Antibody substitutions against an actinomycete acyl carrier protein

The binder, an antibody Fv, covered a glutamate-rich patch on an acyl carrier protein from Actinomycetes. The patch ran along one helix, through a loop and into a short helical stretch. Structures and outcomes here were all computed, with each effect drawn from a prediction of the interface and none measured.

Target sequence: MDGNTIERRTDRLETLRGMIAAVLEIEPEELTDEGQFGEEYDADSLSAIEILSRIDKEFGVEIPTAEVERMDNLVHVYDIVAEYAHWDAR

Starting binder: VH: EVQLVESGGGLVQPGGSLRLSCAASGFTLNRNTMHWVRQAPGKGLEWVAYIYPYYKIIYYADSVKGRFTISADTSKNTAYLQMNSLRAEDTAVYYCARNFALENGRARVLDYWGQGTLVTVSS VL: DIQMTQSPSSLSASVGDRVTITCRASQSIKDRLAWYQQKPGKAPKLLIYSASTLQSGVPSRFSGSRSGTDFTLTISSLQPEDFATYYCQQYLTAKRLTFGQGTKVEIK

The two are predicted to dock like this:
Amino acid sequence: MDGNTIERRTDRLETLRGMIAAVLEIEPEELTDEGQFGEEYDADSLSAIEILSRIDKEFGVEIPTAEVERMDNLVHVYDIVAEYAHWDAR
Amino acid sequence: EVQLVESGGGLVQPGGSLRLSCAASGFTLNRNTMHWVRQAPGKGLEWVAYIYPYYKIIYYADSVKGRFTISADTSKNTAYLQMNSLRAEDTAVYYCARNFALENGRARVLDYWGQGTLVTVSS
Amino acid sequence: DIQMTQSPSSLSASVGDRVTITCRASQSIKDRLAWYQQKPGKAPKLLIYSASTLQSGVPSRFSGSRSGTDFTLTISSLQPEDFATYYCQQYLTAKRLTFGQGTKVEIK
């Protein structure tokens, strides 16, 4: 994996961190990569729906609501977005 | 050393506008958070607004939403508070203050404050 | 909104006195509470964060404690430079910070 690919992944992850932190009303530095949204940050289903809406606005990616069950931490959100946006193929 | 310097305060009539500046030195504003906090004469502290420039996160107190706009110019290491539709109750000393940076990001406390700039809204 | 109620609003004390100021939150804020000192014409100064952790450079006569939603700032032996107004501040979420109304500590 070259430096441009690593930078792109880092930028995308940090964009998601900022977006999710804003929805959860925490600072981005409080949101760890594997921190459980419900347990550590009091996230609920309305939070997940708002995150999906922001992902669509930011990345133009429509993610099915069935995926909400798997959107329980930052890395899992990244993996789901990357999958639907085909980031790893590019 | 960390330093915050406010400017742009003054006397303005109701319905008028002012733009406050907060020049930061000793740290990079882009990767830090900054608040505006105000204090009416003889009164307590009131939080006004928050900005995290890198993540583009902005919050406002209900009392100023729709009238005030916080922004940052990271190339000048300076934050701004554009205040429109000013009212007599906006009369206050306006401070800018930096969030205390914790390794784990757990404290949202203000460890460095500027000297304040006075805004007077009066006929 | 989380309301922070400080008491007393003012007090008179002599140098050497033990001074106690309380702040009550309208709901749980965990240990997410800070104390500030403000002297006339000056910006506030951070004293304590996380309910009980002293900020660097703050004298050890200052201490903070928590019991549920009740928070206490204690000055064990008041010094001449401690006559000021003290504010508590909650920081449970990033979206809104709330200050108590302040406690003025005056010379008796």

Numbering runs sequentially along each chain. Binder residues are labelled heavy-chain or light-chain, and each candidate was compared with the baseline, the best design up to that point.

At the start, the heavy-chain CDR-H2 loop lay over target E14, G18, A22, P28 and E29. CDR-H3 reached target E27 and E30, while the light chain met target E25, I26 and E30.

The first candidate paired heavy-chain Y52A with I57L, and the pair seemed very unfavorable to predicted binding. Heavy-chain Y52 had rested against target P28 and E29 and hydrogen-bonded to E29, while heavy-chain I57 covered target G18, A22 and P28. The variant could not be placed reliably. Alanine gave up both ring and hydroxyl, a plausible cost, although this candidate did not separate the two substitutions.

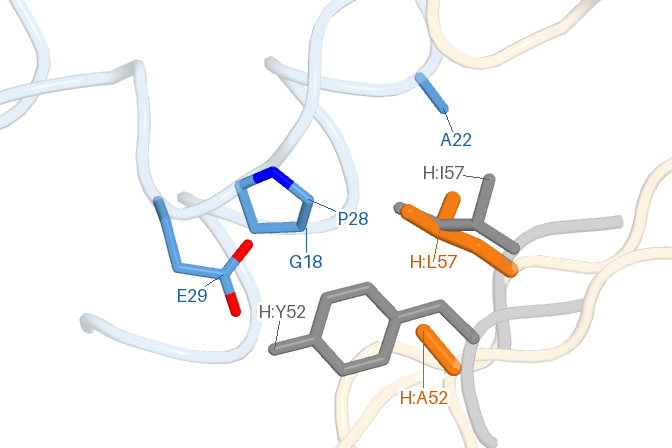
Heavy-chain Y52A and I57L near target G18, A22, P28 and E29, with old side chains gray, new ones orange and target residues blue. Here and below, any dashes link polar atoms that lie close in one sampled model; a bond that most other predictions lack is treated as absent in the text.

Assuming the binder acquired heavy-chain I57V alone, the complex was expected to be much less stable. No dependable bound arrangement emerged. Valine is one carbon shorter than isoleucine and may have fallen short of the small nonpolar surface at target G18, A22 and P28.

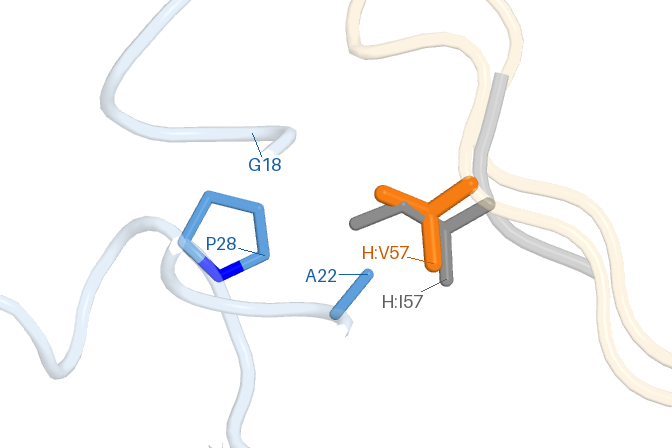
Heavy-chain I57V beside target G18, A22 and P28.

Our model suggested that heavy-chain Y54A with light-chain T93D greatly hindered recognition of the target. The original residues had only grazed target E14 and E25, respectively, yet the variant's position became uncertain. A new carboxylate near target E25 might have been repelled, or the tyrosine might have supported CDR-H2. Neither effect was isolated.

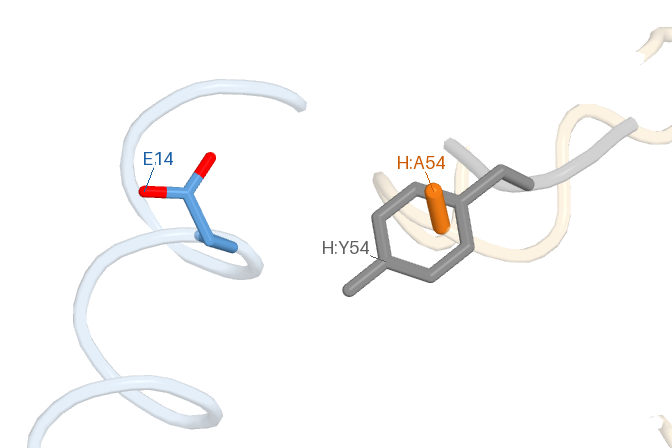
Heavy-chain Y54A beside target E14.

Engineered into the baseline, heavy-chain Y55V and N104P were predicted to loosen binding severely. Heavy-chain Y55 had hydrogen-bonded to target E14 and lain across E14, G18 and P28, whereas heavy-chain N104 only skirted target E29 and E30. The resulting complex was poorly defined. Valine could supply neither the reach nor the hydrogen bond, and proline may also have distorted CDR-H3.

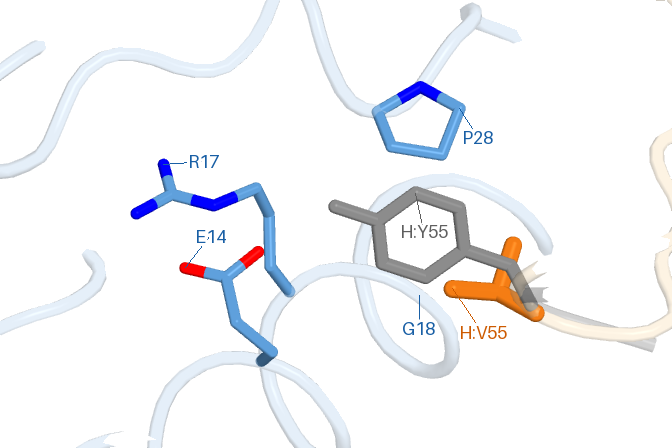
Heavy-chain Y55V, laid onto the earlier pose, near target E14, R17, G18 and P28.

Heavy-chain G105Y and R108Y together appeared highly unfavorable to modelled binding. The glycine had been at the fringe of target E29 and E30, while the arginine leaned on target E27 and formed a salt bridge with E30. No trustworthy placement remained. Losing a positive charge against this acidic surface was one likely cause, and crowding the loop with two rings was another.

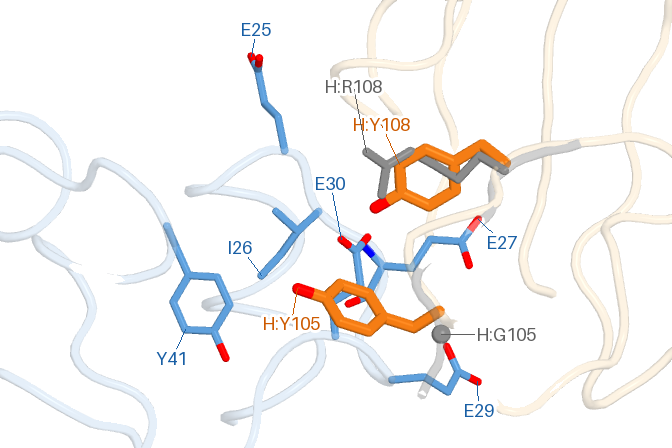
Heavy-chain G105Y and R108Y, laid onto the earlier pose, near target E25, I26, E27, E29, E30 and Y41.

With heavy-chain N104I, the complex was expected to be less stable. The asparagine had made only marginal contact with target E29 and E30, and the variant's binding mode was unresolved, so contacts explained little. A branched, nonpolar side chain may have suited neither the loop's shape nor its charged surroundings.

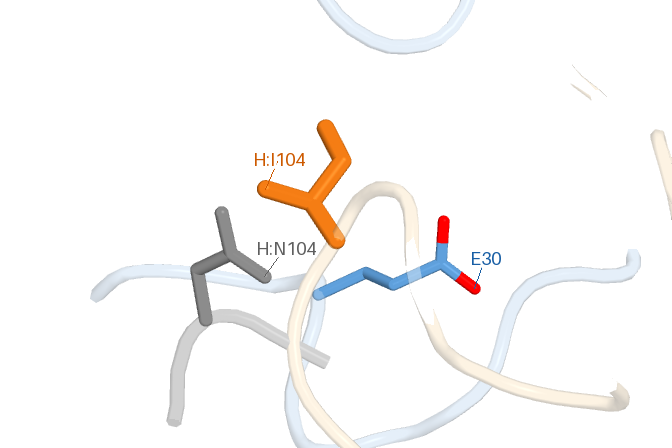
Heavy-chain N104I, laid onto the earlier pose, beside target E30.

The model indicated that heavy-chain Y55R with light-chain T93V strongly impaired recognition. The variant had no reliable docking position. Arginine could in principle have paired with target E14, but it lacked the ring that had covered target G18 and P28. Valine also removed a hydroxyl at the edge of target E25, so the cause remained ambiguous.

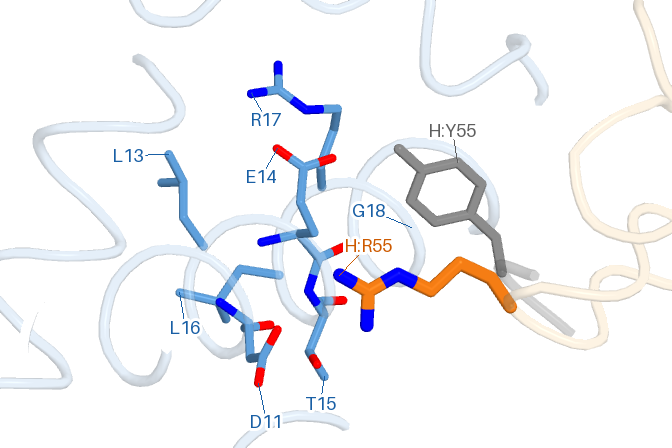
Heavy-chain Y55R, laid onto the earlier pose, near target E14, R17, G18 and neighboring residues.

Introduced alone, heavy-chain I57Y was predicted to weaken binding sharply. The contacts with target G18, A22 and P28 gave way to an uncertain placement. Since valine had also fared badly, the inference was a narrow size window, with tyrosine too bulky to sit against the helix.

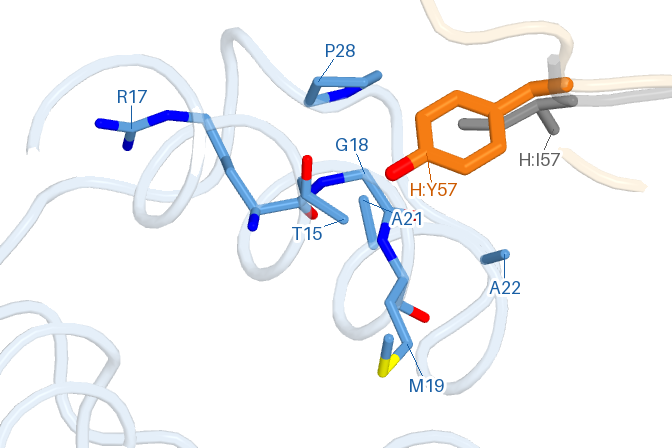
Heavy-chain I57Y, laid onto the earlier pose, near target G18, A22, P28 and neighboring residues.

It seemed that heavy-chain Y52N with Y55L was very unfavorable to predicted binding. This removed both rings that touched target P28, along with the hydroxyls bonded to target E29 and E14, and no convincing complex was found. Asparagine kept polarity and leucine kept nonpolar bulk, but neither offered tyrosine's combination of the two.

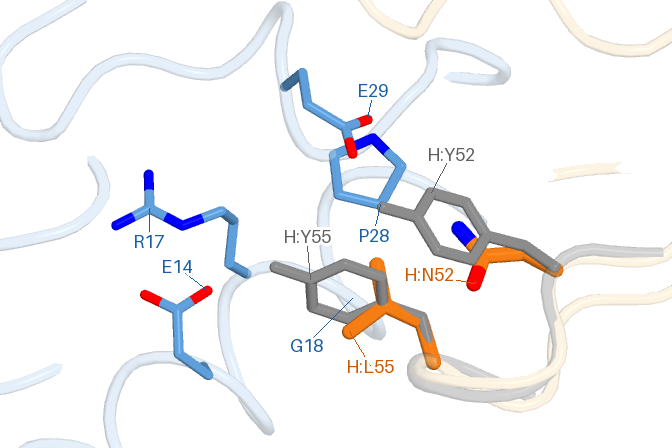
Heavy-chain Y52N and Y55L, laid onto the earlier pose, near target E14, R17, G18, P28 and E29.

Given heavy-chain Y52D alone, the computed complex was far less stable, and its geometry was uncertain. Aspartate removed the ring from target P28 and put a negative charge where a hydroxyl had bonded to target E29. Together with the alanine and asparagine variants, this suggested that the tyrosine itself mattered.

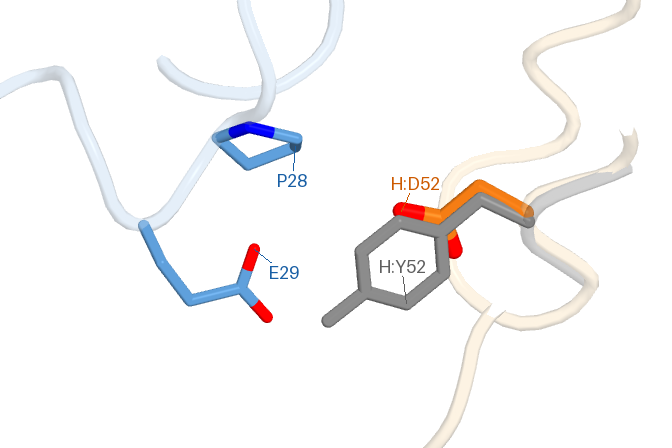
Heavy-chain Y52D, laid onto the earlier pose, beside target P28 and E29.

Our model suggested that heavy-chain Y50D, also in CDR-H2, badly hindered recognition. The tyrosine had only brushed target E27, but the variant could not be docked with confidence. Losing the ring may have removed support within the binding site, and repulsion from E27 may have added to the cost.

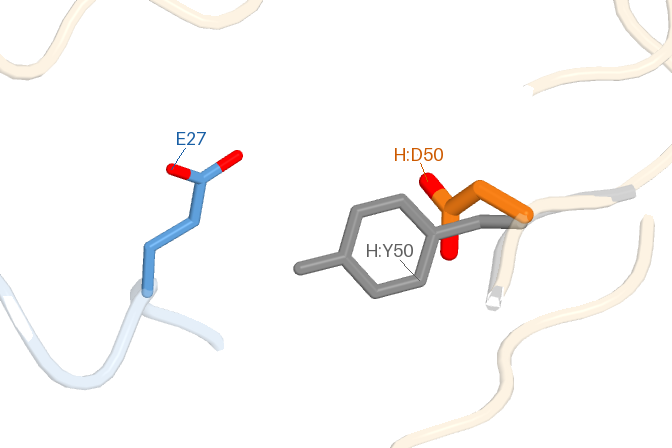
Heavy-chain Y50D, laid onto the earlier pose, beside target E27.

Engineered into CDR-H3, heavy-chain N99R was predicted to tighten binding. The asparagine's hydrogen bond to target E27 became a salt bridge. Arginine could still donate hydrogen bonds while also countering the glutamate's charge, which probably explained the gain. This candidate became the baseline.

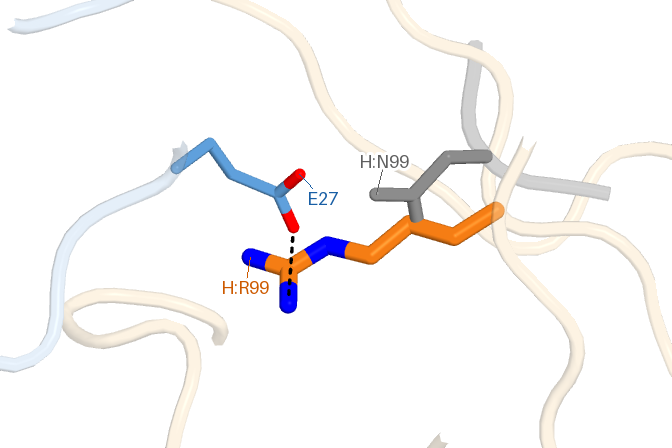
Heavy-chain N99R beside target E27.

Light-chain A94N, in CDR-L3, appeared inconsequential for predicted binding. Alanine had made a backbone-to-backbone hydrogen bond with target E25 and touched I26. Asparagine kept both, added a hydrogen bond to the target I26 backbone and reached E27. The extra contacts brought no clear gain, perhaps because burying an amide has its own cost, and the baseline was unchanged.

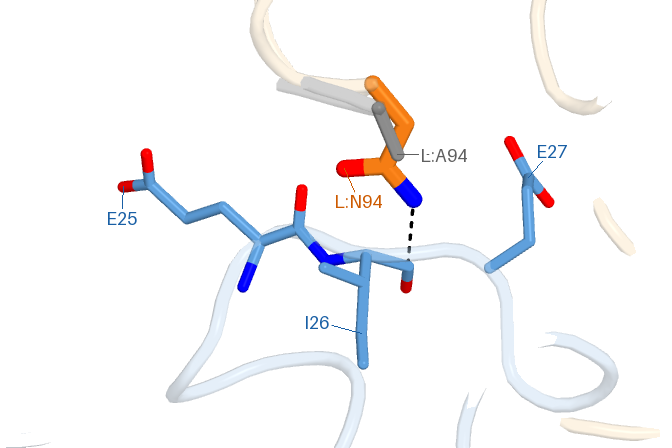
Light-chain A94N beside target E25, I26 and E27.

Assuming this baseline acquired heavy-chain I57L, the complex was expected to be more stable. Leucine touched target A22 and P28, just as isoleucine had in this baseline, while heavy-chain Y50 lost its packing against target E27. The contacts did not explain the gain, though the same volume with different branching may have fitted better. The substitution was carried forward. It also pointed to heavy-chain Y52A as the likelier problem in the first candidate, although the baselines differed.

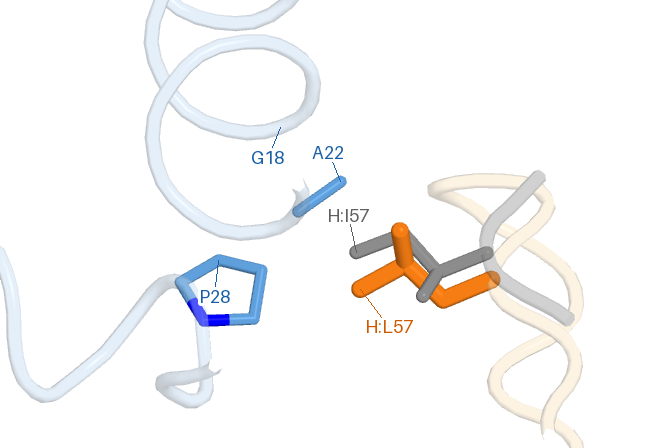
Heavy-chain I57L beside target G18, A22 and P28.

The model indicated that heavy-chain T33P with light-chain A94N greatly enhanced recognition. In CDR-H1, proline only grazed target E27, as threonine had. The asparagine kept the backbone bond to target E25, lay against E25, I26 and E27, and hydrogen-bonded to both the I26 backbone and E27. Heavy-chain Y50 regained its packing against target E27, while heavy-chain L57 lost target A22 and heavy-chain R108 lost target E27.

Light-chain A94N had been neutral on an earlier baseline, so proline may have shaped the site in a way that let the amide engage more fully. Heavy-chain T33P was never tested alone, however, and the credit belonged to the pair. Both entered the baseline.

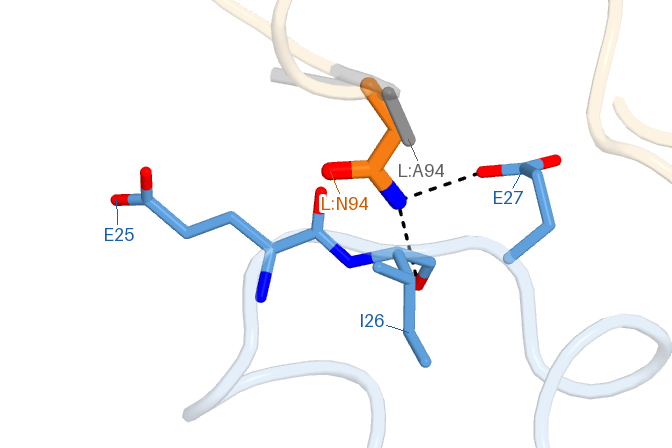
Light-chain A94N beside target E25, I26 and E27.

Placed in that baseline, heavy-chain Y55E was predicted to loosen binding drastically. The tyrosine had hydrogen-bonded to target E14 and covered E14, R17, G18 and P28, whereas the variant could not be positioned reliably. Like valine, arginine and leucine before it, glutamate lacked the broad ring, and it probably repelled target E14 as well.

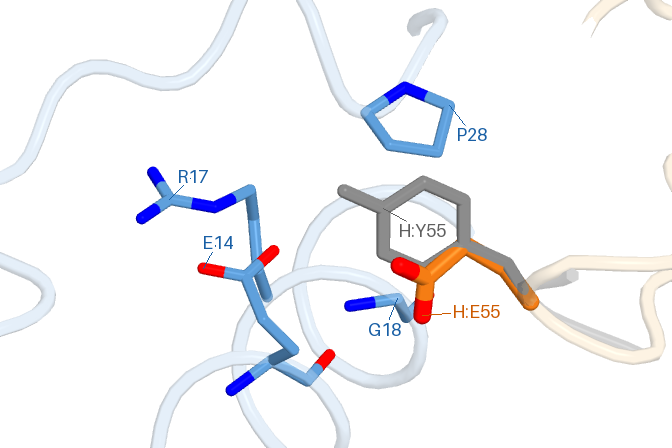
Heavy-chain Y55E, laid onto the earlier pose, near target E14, R17, G18 and P28.

Heavy-chain P33L seemed strongly unfavorable to modelled binding. Leucine made fuller contact with target E27 than proline had, and heavy-chain R108 regained that residue, but light-chain N94 lost its packing against target E25. These shifts hardly accounted for so large a loss. Nonpolar bulk may have crowded the E27 carboxylate, or proline's rigidity may have been missed.

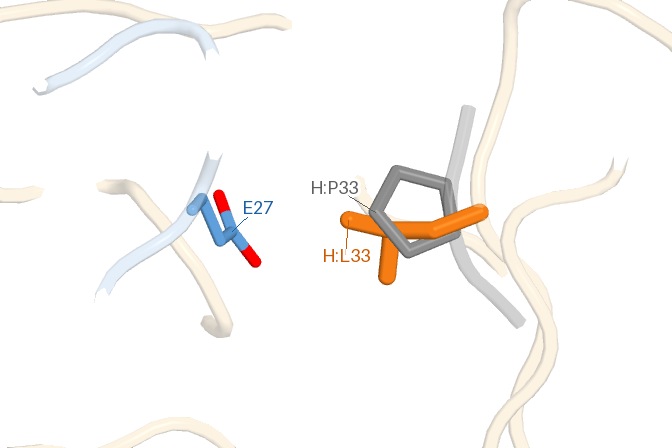
Heavy-chain P33L beside target E27.

With heavy-chain Y50K, the complex was expected to be much less stable. In this baseline, the tyrosine both lay against target E27 and hydrogen-bonded to it. Lysine replaced these contacts with a salt bridge, and heavy-chain R106 lost contact with target E30. Since both lysine and aspartate fared poorly, the ring's shape probably mattered more than charge here, especially with heavy-chain R99 already pairing with target E27.

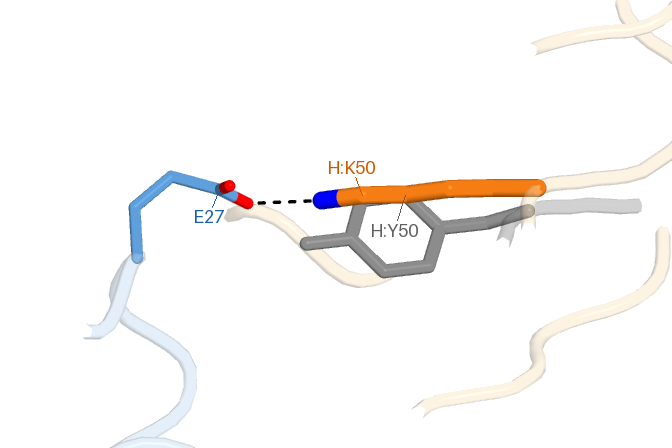
Heavy-chain Y50K beside target E27.

The best design overall carried heavy-chain T33P, I57L and N99R with light-chain A94N. Its predicted binding was far better than the starting binder's, and its interface was modelled with confidence.

Final binder: VH: EVQLVESGGGLVQPGGSLRLSCAASGFTLNRNPMHWVRQAPGKGLEWVAYIYPYYKLIYYADSVKGRFTISADTSKNTAYLQMNSLRAEDTAVYYCARRFALENGRARVLDYWGQGTLVTVSS VL: DIQMTQSPSSLSASVGDRVTITCRASQSIKDRLAWYQQKPGKAPKLLIYSASTLQSGVPSRFSGSRSGTDFTLTISSLQPEDFATYYCQQYLTNKRLTFGQGTKVEIK

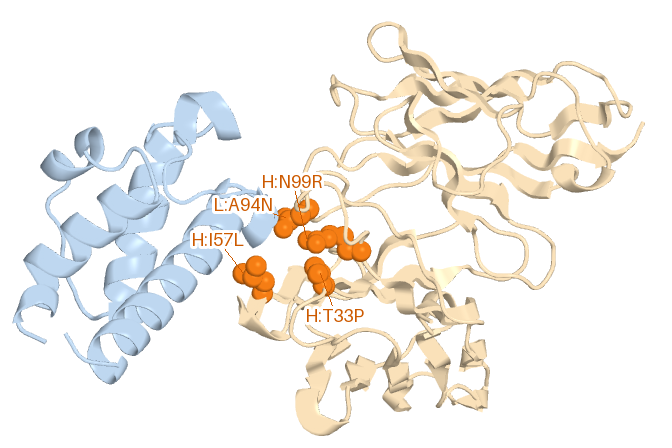
The whole final complex, with the target pale blue, the binder pale orange and side chains that differ from the start as orange spheres.

The predictions favored a binder that surrounded target E27 with complementary partners: tyrosine at heavy-chain 50, arginine at heavy-chain 99, which also bridged to target E29, and asparagine at light-chain 94, introduced alongside proline at heavy-chain 33. Around target P28, they favored tyrosines at heavy-chain 52 and 55, bonded to target E29 and E14, and leucine at heavy-chain 57. Further salt bridges joined heavy-chain R108 to target E30, light-chain K95 to target E25 and light-chain K30 to target D42, though none was tested in isolation.

The predictions disfavored acidic residues facing the glutamates, loss of the CDR-H2 tyrosines, valine or tyrosine at heavy-chain 57, leucine at heavy-chain 33 and isoleucine at heavy-chain 104. Added positive charge was favored where it upgraded a small polar contact, but not where it displaced a well-seated aromatic ring.